Student: The target is a nucleic acid binding OB-fold protein of the tRNA/helicase type, from Pseudomonadota, possibly just one domain of it. Its sequence is: MRAGARGAALAFACAIALAGCDYLPFGYTSIKEITEAPARFKGKEIKLKGKAEGATSLLGFRAFLLRDDTGEIMVVTTGELPASGASVALKGTVKSAMIIGGSSVGLRVEETKRLR

The starting binder is a nanobody, numbered sequentially rather than by an antibody scheme: QVKLEESGGGSVQAGGSLRLSCAASGHIDSNLAMGWFRQVPGKEREGVARIRIGDGSTWYADSVRDRFTISQDNAKNTVYLQMNSLKLEDTAIYYCTLGLASRVFSPNYFLVWGQGTQVTVSS

Computed backbone of the complex, before any changes:
């Protein structure tokens, strides 16, 4: 009387396909790609890596600069602020801070996960 | 949350002077910078001046160099923009900003923005 459970277990193997749909094709996005074409990335989750600088905590803002070979960008986080010069890899969402006169201002990455 | 409160805007004749003030409510980390942007309706925002809180180093747009001076009073969490020899072209809304003390001046590094104060220069 041990039938039926085997069929249900095999049916749930389809979860592998769902996990693959959100994977970024190259892994890491260069900072220059984002700063040169912010509209392409606005609202999208990306992976970044680089060296951290200028970390600060300011009334609910926890932010640092992330620098790679191509540029630098502000990262806002709710996690640990990295030490100056630390290597950081992260996932985050590209955001604008406000619209002034129809233009986006304050381009940043909102960290969703620290990878290392 | 940190708020920025600008004051000192108004109307002045060309060649005159104005002093803008921006007070921040709350602690200002030495890793931060405060600065000023301006916008003429229908045009892009333009950086005007920036000061790094920790070392007092300054940056100025070429259009205002030698006419405008940014300074700070850390005891009051306040920065000032002294605007001398004002020109018609200086007419704009001036926004106080607070953000990271990046090496490259850019609006992308500023976390907090004031509501703006109007400066009008007439002939």
């Amino acid at each position: 009387m041990r039938a039926g459970a085997r069929g249900a277990a095999l049916a749930f193997a389809c979860a592998i396909a769902l996990a693959g749909c959100d994977y970024l094709p190259f892994g890491y996005t260069s900072i220059k790609e984002i700063t040169e074409a912010p509209a392409r990335f606005k609202g999208k989750e990306i992976k970044l890596k680089g060296k951290a600088e200028g970390a600060t905590s300011l009334l609910g803002f926890r932010a640092f600069l992330l620098r790679d070979d191509t540029g630098e960008i502000m990262v806002v986080t709710t996690g640990e602020l990295p030490a100056s010069g630390a290597s950081v890899a992260l996932k985050g969402t590209v955001k604008s801070a406000m619209i002034i006169g129809g233009s986006s201002v304050g381009l940043r990455v909102e960290e969703t996960k620290r990878l290392r | 949350q940190v708020k920025l409160e600008e004051s000192g805007g108004g109307s002045v004749q060309a060649g005159g002077s104005l002093r803008l003030s921006c007070a921040a409510s709350g602690h200002i980390d030495s890793n931060l910078a405060m600065g000023w942007f301006r916008q003429v309706p229908g045009k892009e925002r333009e950086g005007v001046a920036r000061i790094r809180i920790g070392d007092g180093s300054t940056w100025y747009a070429d259009s205002v160099r030698d006419r405008f001076t940014i300074s700070q009073d850390n005891a009051k969490n306040t920065v000032y923009l002294q605007m001398n020899s004002l020109k018609l072209e200086d007419t704009a809304i001036y926004y106080c900003t607070l953000g990271l003390a990046s090496r490259v001046f850019s609006p992308n590094y500023f976390l907090v923005w004031g509501q703006g104060t109007q400066v009008t220069v007439s002939s």

Where is the site?

Tutor: Mostly on strands and adjoining loops, around target residues 53–76 and 97–108, though the starting nanobody has no reliable placement. All structures and binding outcomes here are computed predictions, not measurements. Each trial is compared with the parent sequence, the best design so far.

Student: The first trial changes binder leucine 100 to aspartate and valine 104 to serine, both in CDR3.

Tutor: Predicted affinity rises, and this becomes the parent sequence. The nanobody now adopts a defined pose, yet neither new residue holds a steady target contact, so the contacts cannot explain the gain or apportion it.

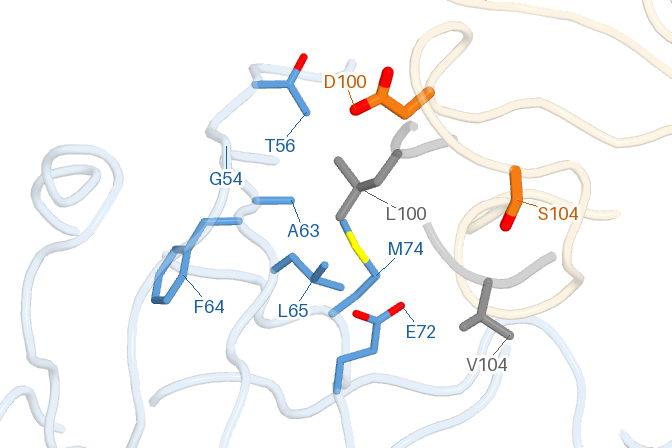
Leucine 100 to aspartate and valine 104 to serine near target Thr56, Leu65 and Met74, with old side chains gray, new ones orange and target residues blue. Only one of the repeated predictions is pictured each time, with dashes for its possible hydrogen bonds; the text counts only contacts that most of the models share.

Student: What about asparagine 31 to glutamine in CDR1, with leucine 111 to valine in CDR3?

Tutor: The pair is predicted to bind much worse. In the parent, Asn31 grazes target Thr56, while Leu111 rests against target Leu58, Met74 and Arg108. The variant has no dependable pose. Valine may be too short, but this trial cannot separate the mutations.

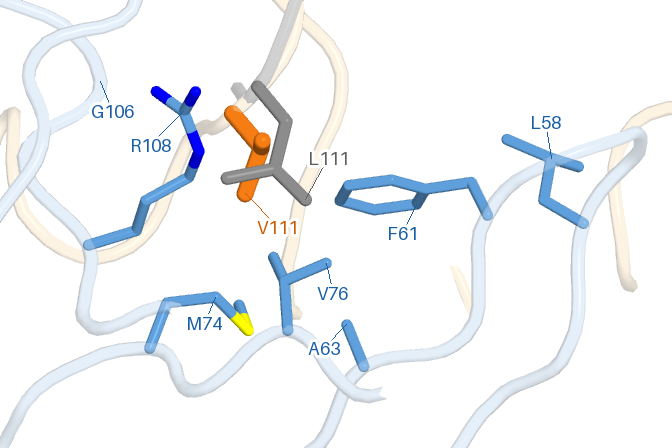
Leucine 111 to valine, with target Leu58, Met74 and Arg108.

Student: And leucine 32 to aspartate in CDR1, with aspartate 100 to phenylalanine?

Tutor: That underperforms in silico, and the placement becomes uncertain. Leu32 lies against target Leu58, where a charge may be unwelcome. Asp100 has no steady contact to lose, but either mutation could be responsible.

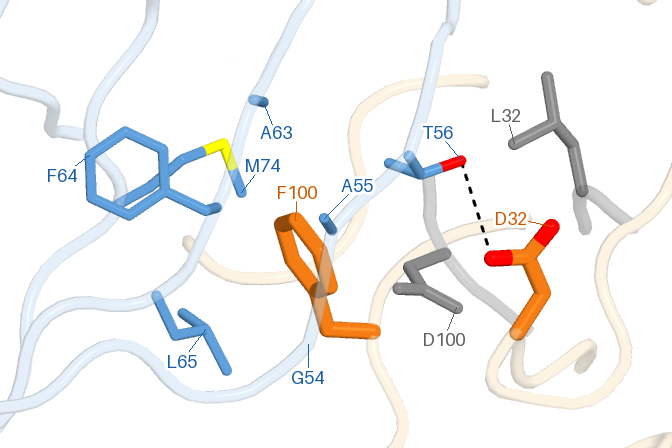
Aspartate 100 to phenylalanine and leucine 32 to aspartate, with target Thr56, Ala63 and Met74.

Student: Leucine 111 to phenylalanine, alone?

Tutor: Predicted affinity falls sharply. Leucine's packing with target Leu58, Met74 and Arg108 gives way to an unresolved pose. Both side chains are hydrophobic, so the ring's size or shape is probably at fault.

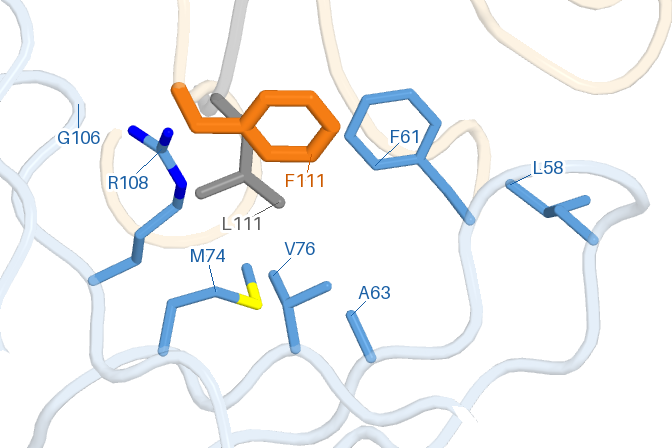
Leucine 111 to phenylalanine, with target Leu58, Met74 and Arg108.

Student: Phenylalanine 110 to tryptophan in CDR3, with leucine 111 to glutamate?

Tutor: Together they are expected to reduce affinity greatly, leaving no reliable pose. Phe110 only brushes target Gly106. Glutamate could in principle pair with target Arg108, but it puts charge where leucine meets nonpolar surface. The larger tryptophan may contribute too.

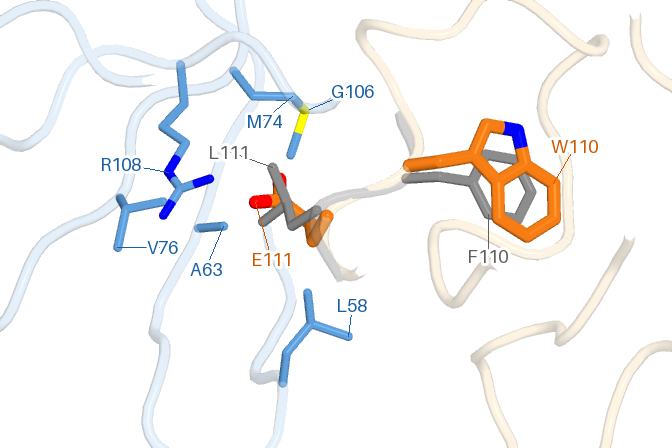
Leucine 111 to glutamate and phenylalanine 110 to tryptophan, overlaid on the parent's pose, with target Met74, Gly106 and Arg108.

Student: Isoleucine 28 to lysine in CDR1, with leucine 111 to methionine?

Tutor: This is predicted to bind worse, again without a settled pose. Ile28 lightly touches target Leu59 in the parent. Flexible methionine may not reproduce leucine's branched fit, though lysine's share is unknown.

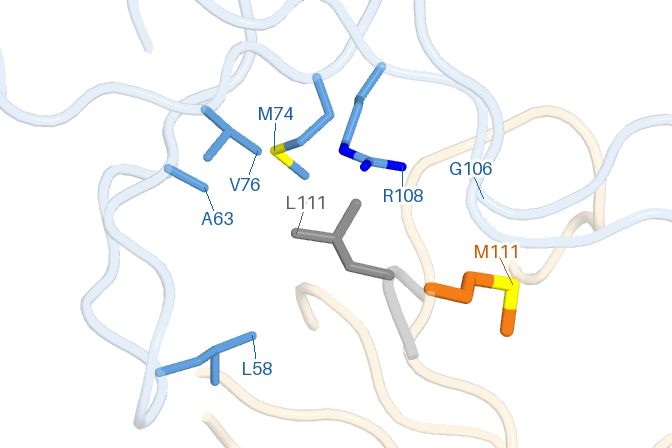
Leucine 111 to methionine, with target Leu58, Met74 and Arg108.

Student: Asparagine 31 to aspartate?

Tutor: Predicted affinity is about unchanged, so the parent stays. The faint contact with target Thr56 disappears, while binder Asn108 gains a hydrogen bond to the backbone of target Leu107. Position 31 seems peripheral.

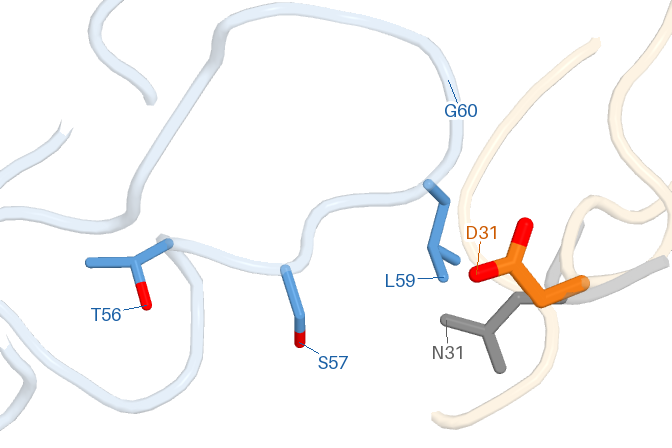
Asparagine 31 to aspartate, with target Thr56 and Leu59.

Student: Aspartate 100 to alanine, with asparagine 108 to glutamine in CDR3?

Tutor: The variant underperforms badly in silico and cannot be placed with confidence. Asp100 has no steady partner, and Asn108 merely skims target Met74 and Leu107, so these contacts do not explain the drop.

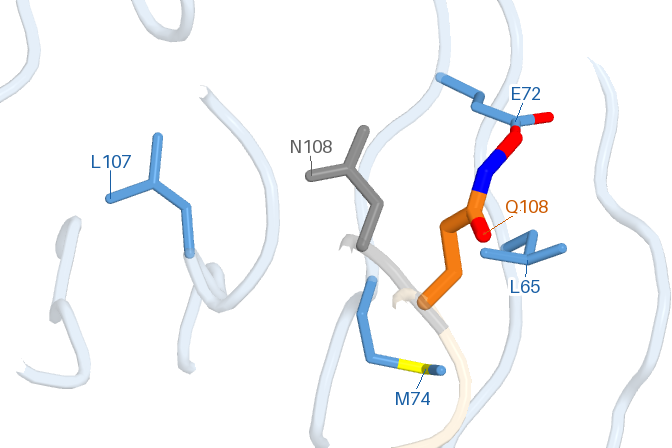
Asparagine 108 to glutamine, with target Met74 and Leu107.

Student: Isoleucine 28 to arginine, with tyrosine 109 to phenylalanine in CDR3?

Tutor: Predicted binding holds level, and neither is kept. Arg28 loses the slight touch on target Leu59. Phe109 gives up tyrosine's hydrogen bond to target Glu72 but still packs against Glu72 and Leu65, suggesting the ring matters more than the hydroxyl.

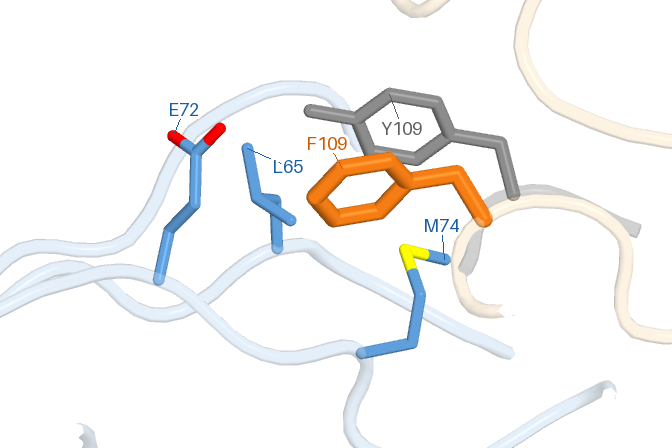
Tyrosine 109 to phenylalanine, with target Leu65, Glu72 and Met74.

Student: Glycine 26 to leucine, in CDR1?

Tutor: It is predicted to boost binding greatly, giving a new parent sequence. Glycine scarcely reaches target Leu59, whereas leucine packs against it, as binder Leu32 now does too. Binder Asp100 gains a hydrogen bond to target Thr56, and binder Arg103 one to the backbone of target Gly54. The added hydrophobic contact may help seat both loops.

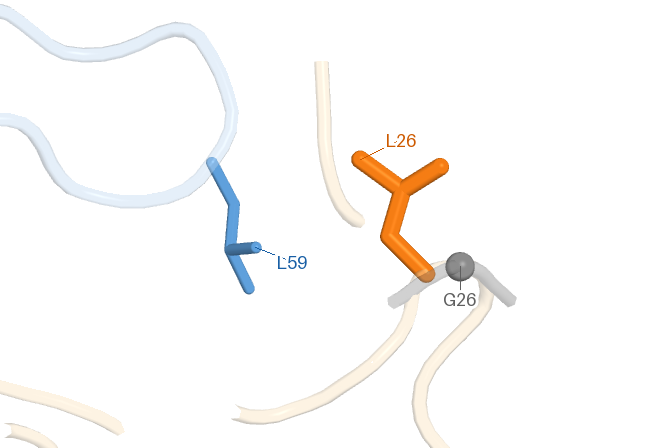
Glycine 26 to leucine, with target Leu59.

Student: Aspartate 100 to glycine?

Tutor: Predicted affinity falls steeply, and the pose is no longer trustworthy. In this parent, Asp100 packs against and hydrogen-bonds to target Thr56. Glycine offers no side chain for either role and may also loosen CDR3.

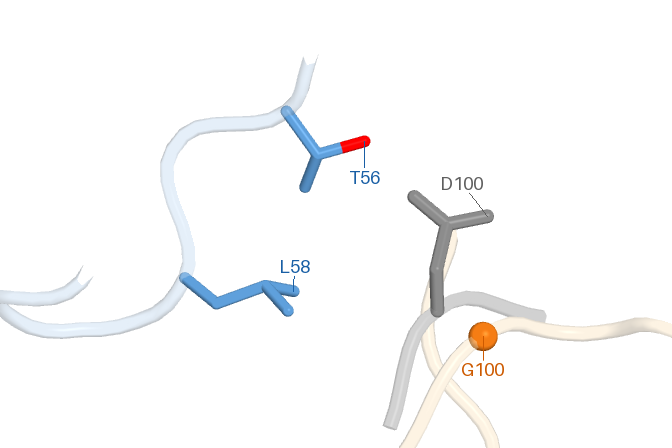
Aspartate 100 to glycine, overlaid on the parent's pose, with target Thr56 and Leu58.

Student: Glycine 99 to leucine, also in CDR3?

Tutor: That is predicted to diminish binding severely. Gly99 just grazes target Leu58, and with leucine no clear pose emerges. The loop may need glycine's small size or backbone freedom here.

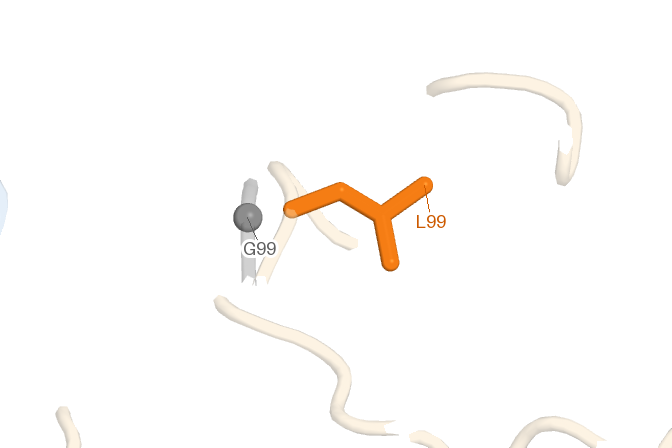
Glycine 99 to leucine, overlaid on the parent's pose.

Student: Leucine 111 to asparagine?

Tutor: The variant is predicted to bind far worse and has no settled placement. Leu111 now nestles against target Met74, Gly106 and Arg108. Asparagine is similar in size but polar, so shape alone is apparently not enough.

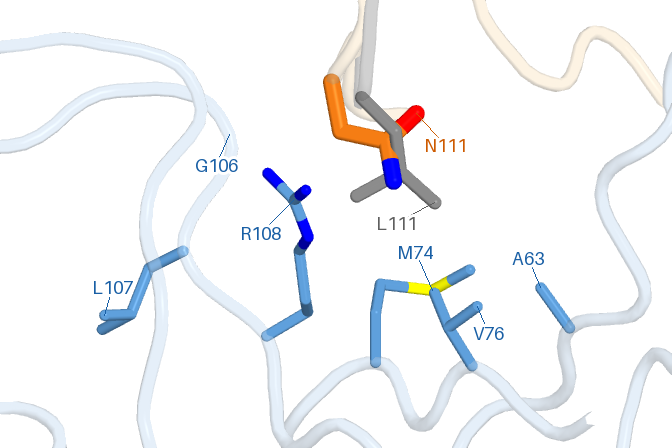
Leucine 111 to asparagine, overlaid on the parent's pose, with target Met74, Gly106 and Arg108.

Student: Proline 107 to phenylalanine, in CDR3?

Tutor: It is expected to reduce affinity heavily, with the pose left in doubt. Pro107 lies against target Val105 and makes a backbone-to-backbone hydrogen bond with target Gly106. Proline's rigidity plausibly holds the loop in position for that bond.

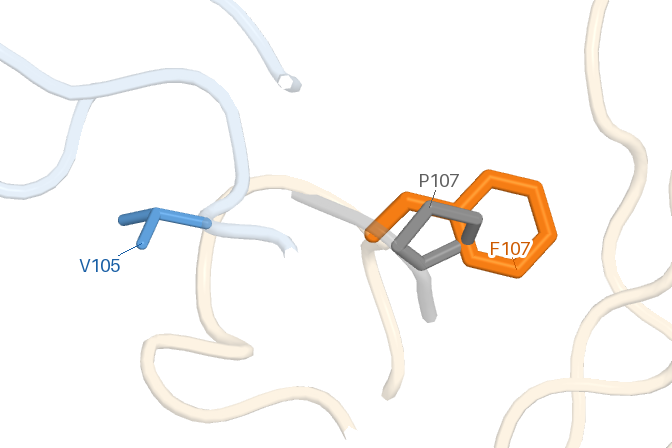
Proline 107 to phenylalanine, with target Val105.

Student: Leucine 32 to serine?

Tutor: This outperforms the parent in silico and replaces it. Leucine packs against target Leu58 and Leu59, which serine hardly touches. Meanwhile, binder Arg103 shifts its packing from target Leu65 to Met74. A smaller residue may let the loops settle differently, but the contacts give no clear explanation.

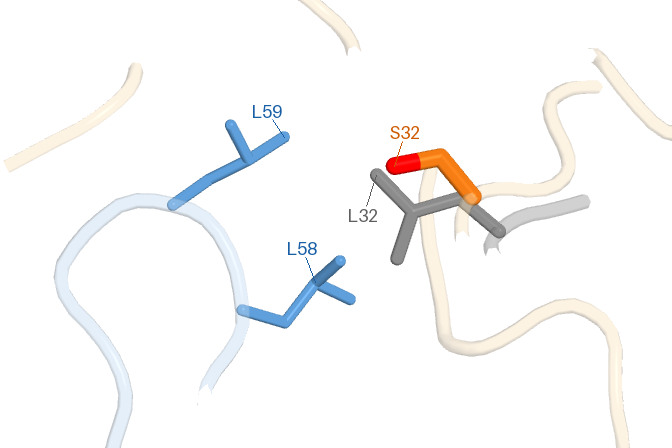
Leucine 32 to serine, with target Leu58 and Leu59.

Student: Alanine 101 to serine, in CDR3?

Tutor: Predicted affinity barely moves, so alanine stays. Neither residue holds a steady target contact, which fits the indifference to an added hydroxyl.

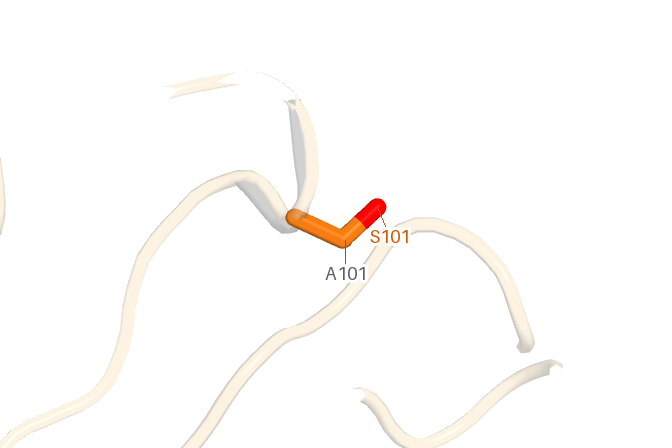
Alanine 101 to serine on the nanobody.

Student: Valine 112 to glutamate, at the end of CDR3?

Tutor: Predicted binding drops a long way. Glutamate still packs against target Phe61, as valine does, and binder Leu111 joins it there, but binder Val2 loses target Leu59. A charge probably suits this hydrophobic patch poorly, even with the contact preserved.

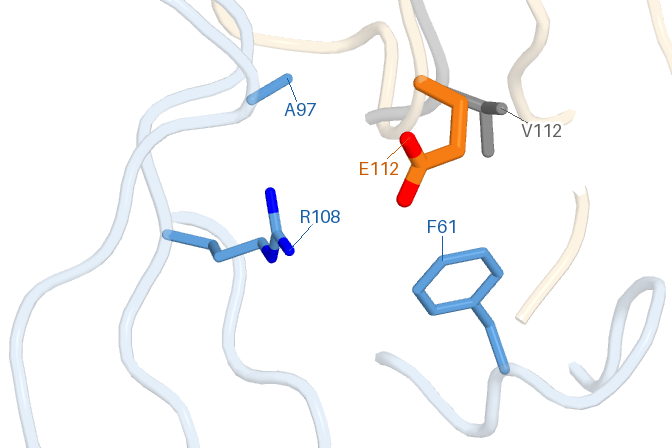
Valine 112 to glutamate, with target Phe61, Ala97 and Arg108.

Student: Asparagine 108 to phenylalanine?

Tutor: It performs about the same in silico and is not kept. Asparagine's light contacts with target Met74 and Leu107 give way to ring packing on target Thr35, Glu72 and Ile73, while binder Tyr109 loses target Met74. Gain and loss may cancel.

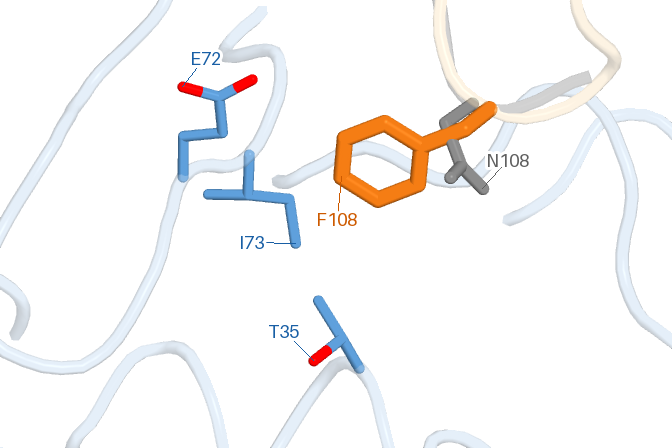
Asparagine 108 to phenylalanine, with target Thr35, Glu72 and Ile73.

Student: Leucine 111 to valine, by itself?

Tutor: Predicted affinity falls a great deal, and no reliable pose remains. Valine probably cannot span target Met74, Gly106 and Arg108 as leucine does. On this parent, it needs no accompanying mutation to do the damage.

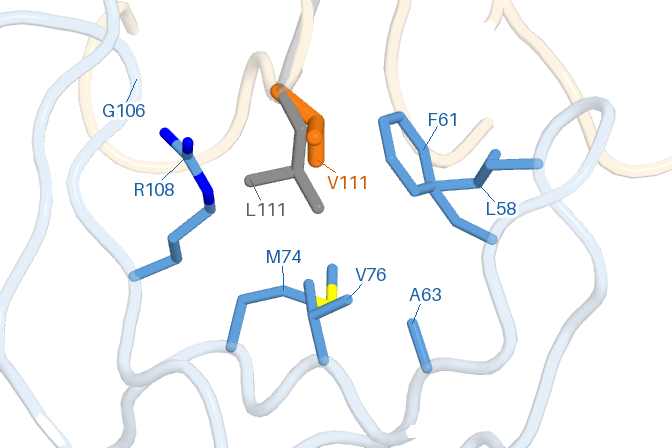
Leucine 111 to valine, with target Met74, Gly106 and Arg108.

Student: Which design is best overall?

Tutor: The one carrying Leu26, Ser32, Asp100 and Ser104. It is predicted to bind far better than the start, with a moderately confident interface. Its sequence is: QVKLEESGGGSVQAGGSLRLSCAASLHIDSNSAMGWFRQVPGKEREGVARIRIGDGSTWYADSVRDRFTISQDNAKNTVYLQMNSLKLEDTAIYYCTLGDASRSFSPNYFLVWGQGTQVTVSS

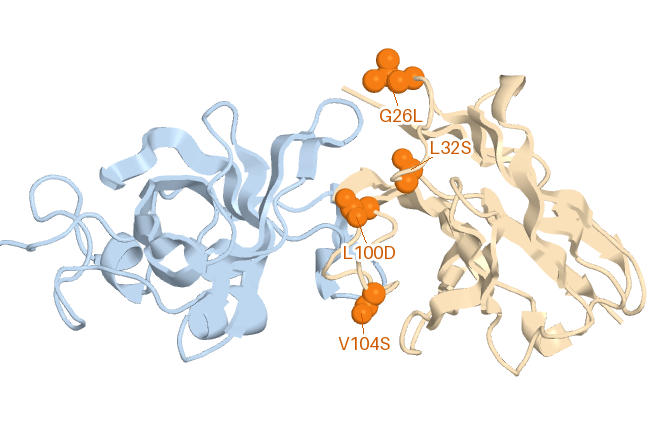
The final complex, with the target pale blue, the binder pale orange and side chains that differ from the start as orange spheres.

Student: What does this target want from a binder?

Tutor: The predictions favor a largely hydrophobic interface led by CDR3. That means leucine at 111 against target Met74, Gly106 and Arg108, Val112 against target Phe61, Pro107 against target Val105, and an aromatic ring at 109 over target Leu65 and Glu72. Binder Asp100 and Arg103 add hydrogen bonds to target Thr56 and Gly54.

In CDR1, they favor leucine at 26 and a small serine at 32, although in the final model it is binder Val2, Ile28 and Leu98 that cover target Leu59. Framework residues Gln39, Arg45, Tyr95 and Trp113 pack around target Ile100, but no trial tests them.

They argue against shorter, aromatic or polar replacements at 111, glutamate at 112, bulk at 99, and giving up Pro107 or Asp100. Binder positions 31, 101 and 108 each tolerate a single mutation, with no predicted benefit.